Engineer: The target is a CENP-V/GFA domain-containing protein: MEGTCLCGAVTVTINDSELFSRPRGHLCHCLNCRKTASSAFGSNLAIESEKVTIKGAENMNVYADYDTTSGKCVRRHFCKTCGNPIQSIAEAYPGKTILKMGIFEKVMTPEWESFVKDRHPWISGLEGAVQFKAESGGEKV

The starting antibody Fv is: VH: EVQLVESGGGLVQPGGSLRLSCAASGFTFRKSVMTWVRQAPGKGLEWVSVINLKGRAYYADSVKGRFTISRHNSKNTLFLQMNSLRAEDTAVYYCARRHNSIDPGVWGQGTTVTVSS VL: DIQMTQSPSSLSASVGDRVTITCRASQSIDDGLNWYQQKPGKAPKLLIFAAYVLDTGAPSRFSGSGSGTDFTLTISSLQPEDFATYYCQQDSYSGKITFGQGTKLEIK

The predicted pose of the binder on its target:
């Protein structure tokens, strides 16, 4: 599955044959993900970096975000021409990348939501998705 | 403009103590991860300590238990309390902000610590 | 601890040469590697952030590449002012920060 930034300078390919049969996407309602996505929530896929190919990586810039709930750095990658968020690399998840799914035309149904304590009250939880109060894999709501 | 100014270096006998200060300006100090790095005469760079936004600190093994990093966010000041000083602690001590790519990468000019009888 | 090994330890080159310096991490650090330049008697200066991002104060002839364990700093056309010692630095937030031993670049 392939996605591109707005200007086309960065292309991301996900090399995973089980992507739609074993989905692992999620929505994140934390303020940093809302800011990154410029949206009411972030749409993410946490995946092994080895399964992701990025063409035009030299056209990205990086913001190192140290103001995180865990206190650990998240390096946020975005296209330096059009500003489109591409991926985040988190010190808490070595060897993985968190893809910003807005660059893809088709997105598999998210399997969970994180930071639902910060979800806007006018947004309902996604039916069938696991609801985490904060971090993925933490306390369920 | 980003500025970091170290002070508090000097000559001290083995077993003595010093407190280094770093005055910061031109950036949001409370949102920055701050570090101390040292360089012995004729040697390479050696990381000493780091403190994050929430006050959690990490230390090189060579200084753990003897040095304490701290910060005063309302005064934009970073500190390094150095106790039980040894000859091998002799170095120029630099204050640096862990870079986030938005601002220019800047280090202080350093303050010299000499531990000698 | 993550150890950083630079190669070569020193080199000489002529103005206009393309120069490469390598850095190897003892374990994967993803893109968490910085490059610094230090001239005699001066504080280090950041050149490259996050393996490939050129610092705003660095000349465009400098570039960085690599990920995981193997990283390269390239100077596309060496200038007289590039005489310096270059350091790589792993920038792990998980505790410890480590510098390479340095590469001294001399201009012929």
């Amino acid at each position: 599955m392939e996605g591109t930034c707005l200007c086309g300078a960065v292309t991301v390919t996900i090399n995973d044959s089980e992507l739609f049969s074993r989905p692992r996407g999620h929505l994140c309602h934390c303020l940093n993900c809302r800011k990154t996505a410029s949206s009411a929530f972030g749409s993410n896929l946490a995946i092994e970096s080895e399964k992701v190919t990025i063409k035009g990586a030299e056209n990205m810039n990086v913001y190192a975000d140290y103001d995180t709930t865990s206190g650990k750095c998240v390096r946020r990658h975005f296209c330096k021409t059009c500003g489109n968020p591409i991926q985040s690399i988190a010190e808490a998840y070595p060897g993985k990348t968190i893809l910003k799914m807005g660059i893809f035309e088709k997105v598999m149904t998210p399997e969970w939501e994180s930071f639902v304590k910060d979800r806007h009250p006018w947004i309902s939880g996604l039916e069938g998705a696991v609801q985490f109060k904060a971090e993925s894999g933490g306390e369920k709501v | 403009e980003v500025q970091l100014v170290e002070s508090g270096g000097g000559l001290v006998q083995p077993g003595g103590s010093l407190r280094l200060s770093c005055a910061a300006s031109g950036f949001t100090f409370r949102k920055s991860v701050m570090t101390w790095v040292r360089q012995a005469p004729g040697k390479g760079l050696e990381w000493v300590s780091v403190i994050n936004l929430k006050g959690r600190a990490y230390y090189a093994d060579s200084v753990k238990g003897r040095f304490t990093i701290s910060r005063h966010n309302s005064k934009n000041t970073l500190f390094l309390q150095m106790n039980s000083l040894r000859a091998e602690d002799t170095a120029v001590y630099y204050c640096a902000r862990r870079h986030n790519s938005i601002d220019p990468g800047v280090w202080g000019q350093g303050t010299t610590v000499t531990v000698s009888s | 601890d993550i150890q950083m090994t630079q190669s070569p330890s020193s080199l000489s080159a002529s103005v206009g040469d393309r120069v490469t310096i390598t850095c190897r991490a003892s374990q994967s650090i993803d893109d968490g590697l910085n490059w610094y330049q230090q001239k005699p008697g001066k504080a280090p200066k950041l050149l490259i952030f996050a393996a490939y991002v050129l610092d705003t104060g660095a000349p465009s002839r400098f570039s960085g590449s690599g990920s995981g364990t193997d990283f390269t700093l390239t100077i596309s056309s060496l200038q007289p002012e590039d005489f310096a010692t270059y350091y790589c630095q792993q920038d792990s937030y998980s505790g410890k920060i480590t510098f390479g031993q340095g590469t001294k670049l001399e201009i012929k």

How does it sit?

Analyst: Every structure, gain, loss and neutral result here is computed, not measured. H: and L: mark the heavy and light chains, target residues have no prefix, and numbering is sequential along each chain.

H:V33, H:L53 and H:R98 surround the target's loop residue Y66. In CDR-H3, the backbones of H:H99 and H:N100 hydrogen-bond to Y66 and A64 respectively. L:F49, L:A50 and L:V53 cover V62 on a strand, while L:D31 forms a salt bridge with R75.

Engineer: What does H:K54N do?

Analyst: Predicted binding is essentially unchanged. The CDR-H2 lysine hydrogen-bonds to the backbone of T68 and T69, whereas the shorter asparagine holds no lasting contact, so those bonds seem dispensable. The start remains the incumbent, our best design so far.

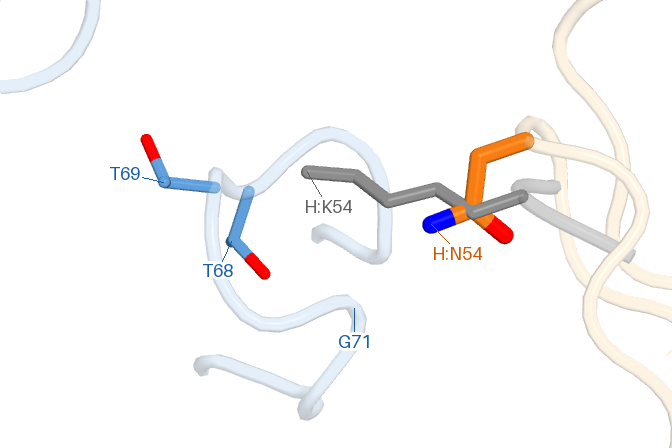
H:K54N near T68, T69 and G71, with the old side chain gray, the new one orange and target residues blue. The close-ups each come from a single predicted structure, whose polar contacts are dashed; the text follows the consensus of the predictions, so the two can differ.

Engineer: And H:K54H + L:D30H?

Analyst: Predicted binding is reduced. H:H54 keeps the T68 bond only. L:H30 stays against I89 and trades a hydrogen bond to G95's backbone for one to S49. Elsewhere, H:R98 loses its salt bridge with E91. Either swap could be responsible.

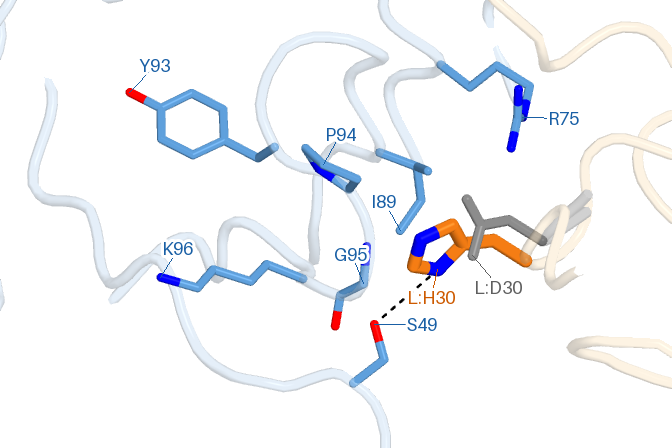
L:D30H with S49, I89 and G95.

Engineer: What about L:Y52A?

Analyst: It is predicted to be harmless, and the incumbent stays. Alanine gives up the CDR-L2 tyrosine's packing and hydrogen bond with H77, which suggests that these contribute little.

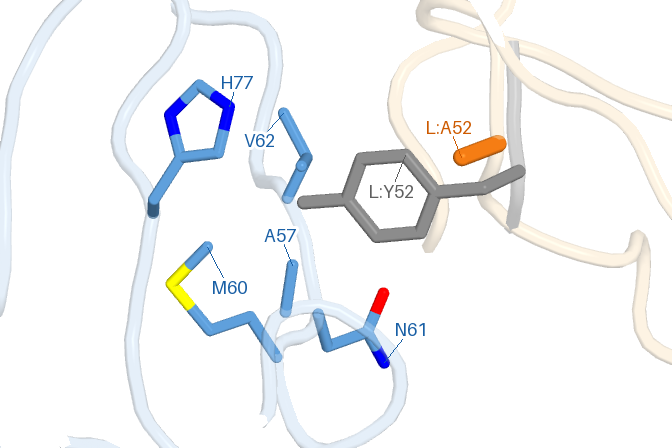
L:Y52A beside M60, V62 and H77.

Engineer: How does L:S92Q fare?

Analyst: Predicted binding is improved, making this variant the incumbent. The CDR-L3 serine only grazes E91, but the longer glutamine hydrogen-bonds to R75. The backbone of L:S94 also bonds to E91. These gains apparently outweigh losing the salt bridge between H:R98 and E91.

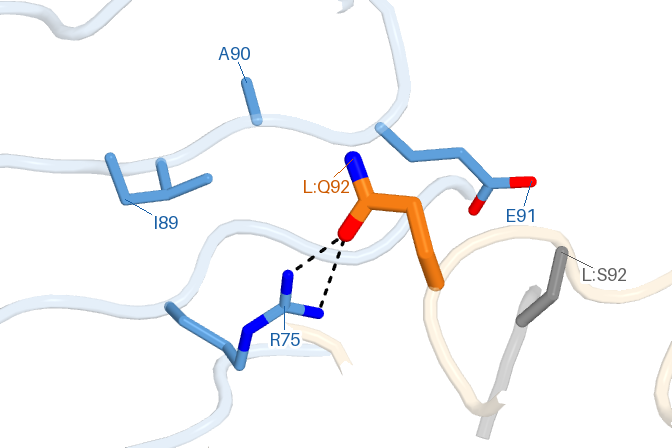
L:S92Q with R75, A90 and E91.

Engineer: What happens with H:N100I + L:G32V?

Analyst: The pair is predicted to be very harmful. In the incumbent, H:N100 lies against A64 and L:G32 brushes R75. The variant cannot be placed reliably on the target. Branched side chains might crowd these spots, but that is conjecture.

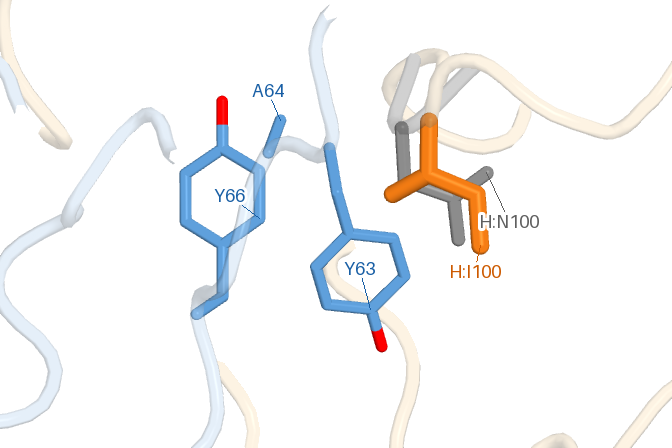
H:N100I near Y63, A64 and Y66.

Engineer: And H:V33P + H:S101G?

Analyst: Together they are predicted to be helpful, and both join the incumbent. Proline in CDR-H1 packs against Y66 as valine does. Glycine gives up serine's hydrogen bond to the V62 backbone, while neighbouring H:I102 gains contact with F78. CDR-H3 may settle differently, though neither swap can take sole credit.

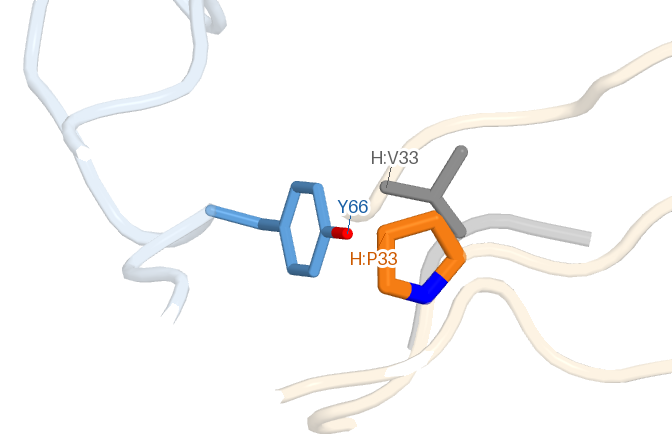
H:V33P beside Y66.

Engineer: What does H:H99R do?

Analyst: Predicted binding is sharply reduced. The backbone hydrogen bond to Y66 disappears, and arginine merely skims N61, A64 and Y66. Even a backbone bond can depend on the side chain, perhaps because it sets the loop's shape.

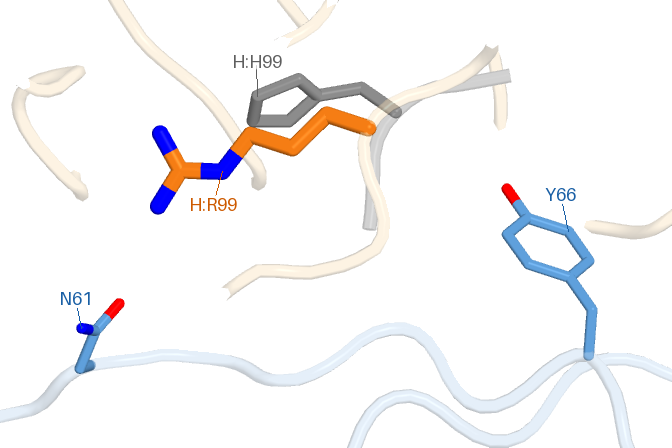
H:H99R with N61 and Y66.

Engineer: How about H:N100Y + L:Y93M?

Analyst: This variant is predicted to be harmful. H:Y100 packs against Y66 instead of Y63, and the backbone pairing with A64 passes to H:G101. H:H99 loses its Y66 bond, suggesting a displaced loop. L:M93 also has less contact with E91 than the tyrosine does.

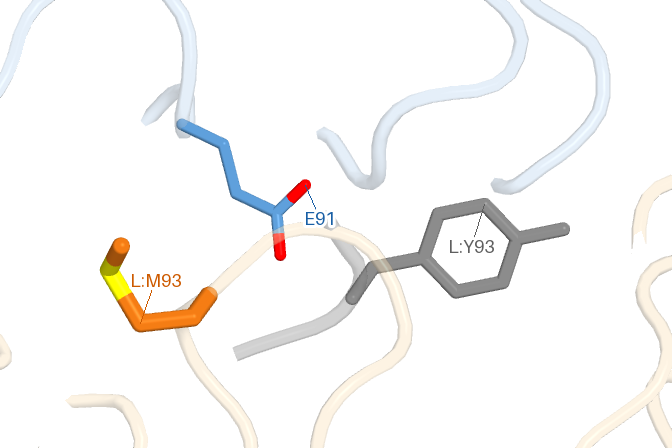
L:Y93M near E91, with the old binder laid onto the new pose.

Engineer: And L:G32D + L:V53I?

Analyst: Predicted binding is greatly reduced. Isoleucine keeps V62 and adds N61. Aspartate gains a salt bridge with R75 but sits near the similarly negative E91, while L:D31 loses its packing against R75. Repulsion and crowding may cost more than the bridge earns, although the swaps are not separated.

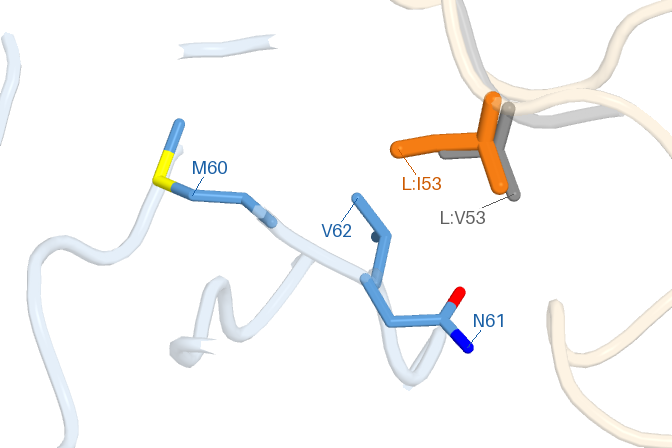
L:V53I beside M60, N61 and V62.

Engineer: What comes of H:R98G + L:I29L?

Analyst: They are predicted to be strongly harmful. Glycine removes a side chain that rests against Y66, while L:I29 has only marginal contact with R75 to lose. That points tentatively to the arginine, but there is no trustworthy pose to check.

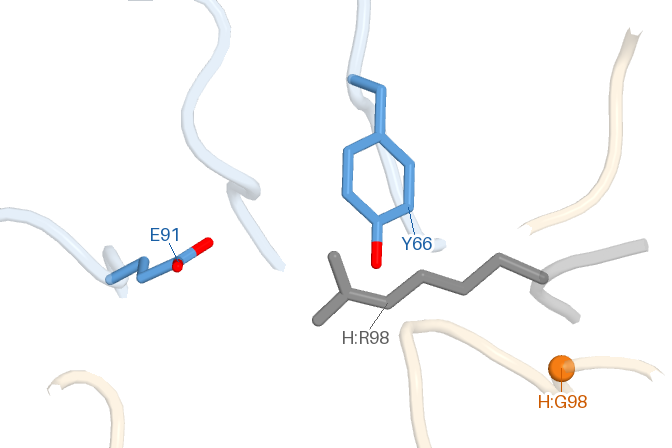
H:R98G with Y66 and E91.

Engineer: What about H:G101N + L:I29Y?

Analyst: Predicted binding is reduced by a wide margin. Where glycine grazes V62, asparagine hydrogen-bonds to its backbone and to N61, while the tyrosine finds no stable partner. H:I102 loses F78 and L:S94 loses its E91 bond, so the added bulk may unsettle nearby loops.

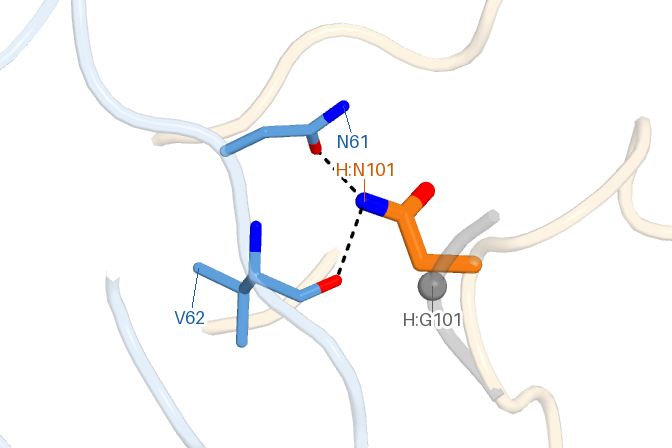
H:G101N beside N61 and V62.

Engineer: And L:Q92R?

Analyst: Predicted binding is about unchanged, so glutamine stays. In this incumbent's model it only brushes E91. Arginine reaches the A90 backbone but brings positive charge close to R75, and the two effects may cancel.

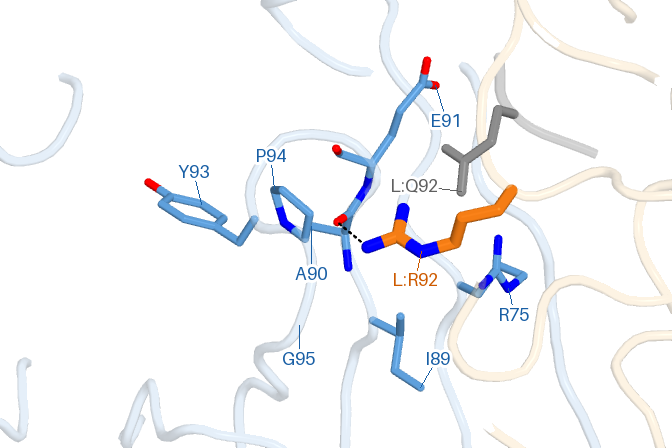
L:Q92R with R75, A90 and E91.

Engineer: How does H:R98F + L:A50W fare?

Analyst: The combination is predicted to be severely harmful. It puts aromatic rings where arginine meets Y66 and a small alanine meets V62. A poor steric fit is plausible, but the modelled placement is too uncertain to show the cause.

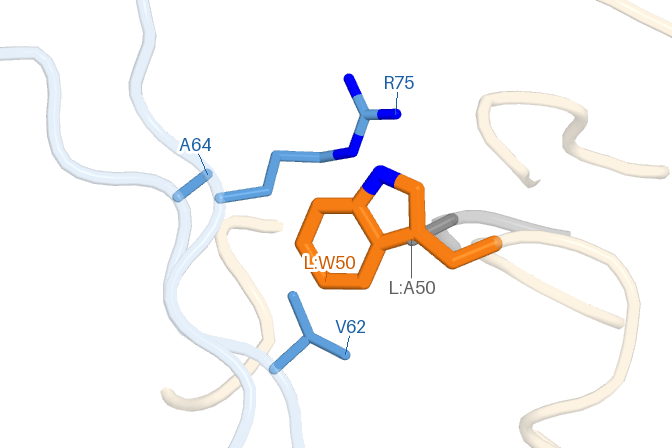
L:A50W near V62, A64 and R75.

Engineer: What does L:D91N do?

Analyst: It is predicted to be harmless, and is not carried forward. Aspartate hardly meets Y66 and R75, whereas neutral asparagine hydrogen-bonds to Y66 and E91. L:S94 loses its own E91 bond, possibly offsetting the gain.

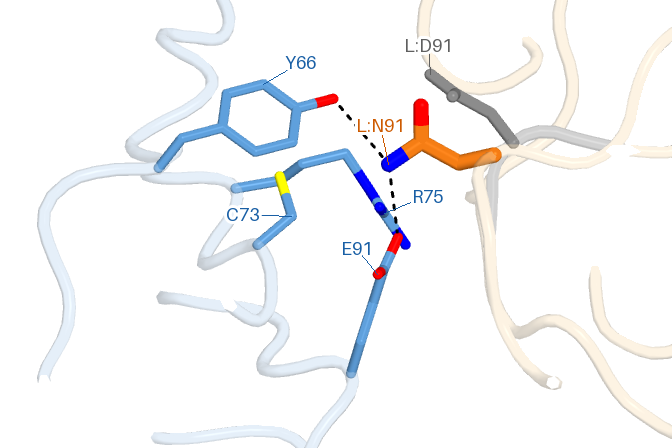
L:D91N with Y66, R75 and E91.

Engineer: And L:Y93I + L:G95T?

Analyst: Predicted binding is improved, and both swaps enter the incumbent. Isoleucine touches E91 less than tyrosine does, and neither L:G95 nor L:T95 steadily engages the target. The contacts do not explain this gain.

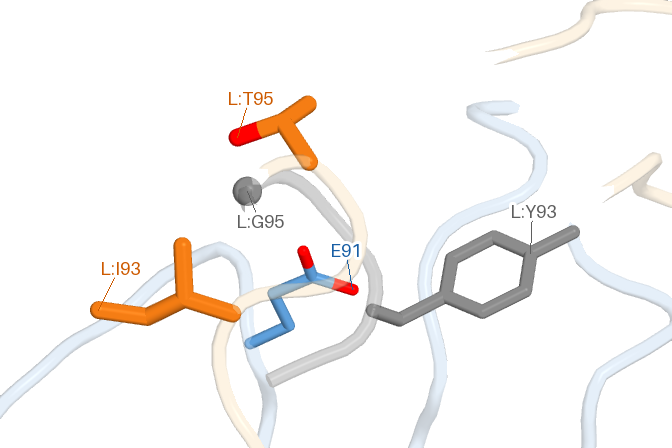
L:Y93I + L:G95T and E91, with the old binder laid onto the new pose.

Engineer: What about H:L53I + H:H99R?

Analyst: Predicted binding is reduced. Isoleucine preserves leucine's packing against Y66 and D67. Arginine bonds to N61 but again forfeits the backbone bond to Y66. Given its effect alone, it is the likelier cause.

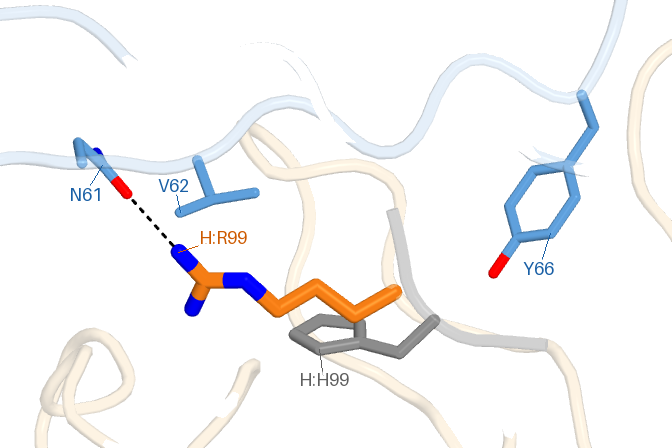
H:H99R beside N61, V62 and Y66.

Engineer: Which design is best overall?

Analyst: The one carrying H:V33P + H:S101G + L:S92Q + L:Y93I + L:G95T. Its predicted binding is greatly improved over the start, and its interface is modelled with confidence.

Its sequence is: VH: EVQLVESGGGLVQPGGSLRLSCAASGFTFRKSPMTWVRQAPGKGLEWVSVINLKGRAYYADSVKGRFTISRHNSKNTLFLQMNSLRAEDTAVYYCARRHNGIDPGVWGQGTTVTVSS VL: DIQMTQSPSSLSASVGDRVTITCRASQSIDDGLNWYQQKPGKAPKLLIFAAYVLDTGAPSRFSGSGSGTDFTLTISSLQPEDFATYYCQQDQISTKITFGQGTKLEIK

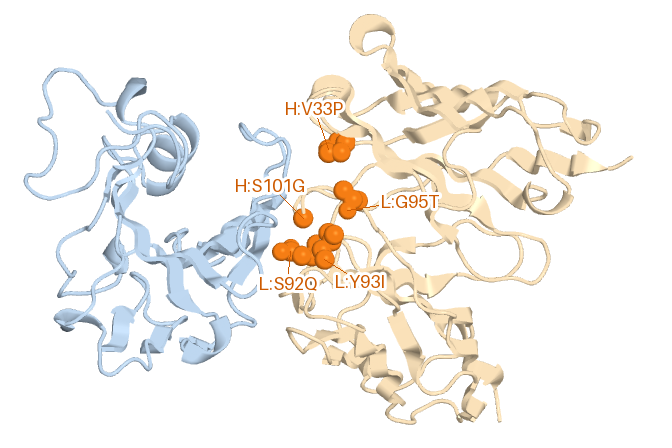
The final complex, with the target pale blue, the binder pale orange and side chains that differ from the start as orange spheres.

Engineer: So what does this target want from a binder?

Analyst: The predictions favor enclosing Y66 with nonpolar H:P33 and H:L53 and the long side chain of H:R98. They favor keeping H:H99 and H:N100, whose backbones bond to Y66 and A64, followed by a small H:G101 and a hydrophobic H:I102 against Y63 and F78.

On the light chain, the favored design covers V62 with aromatic L:F49 and compact L:A50 and L:V53. It meets R75 with acidic L:D31 and neutral, polar L:Q92, and E91 with L:S94. L:I93 and L:T95 are favored as a pair, while H:K54 and L:Y52 each tolerate a smaller residue.

The predictions argue against arginine in place of H:H99. Less certainly, since the swaps come in pairs, they disfavor replacing H:R98 or H:N100, enlarging L:G32 or L:A50, and adding negative charge near E91. Extra contacts alone do not ensure better predicted binding, especially when existing ones are lost.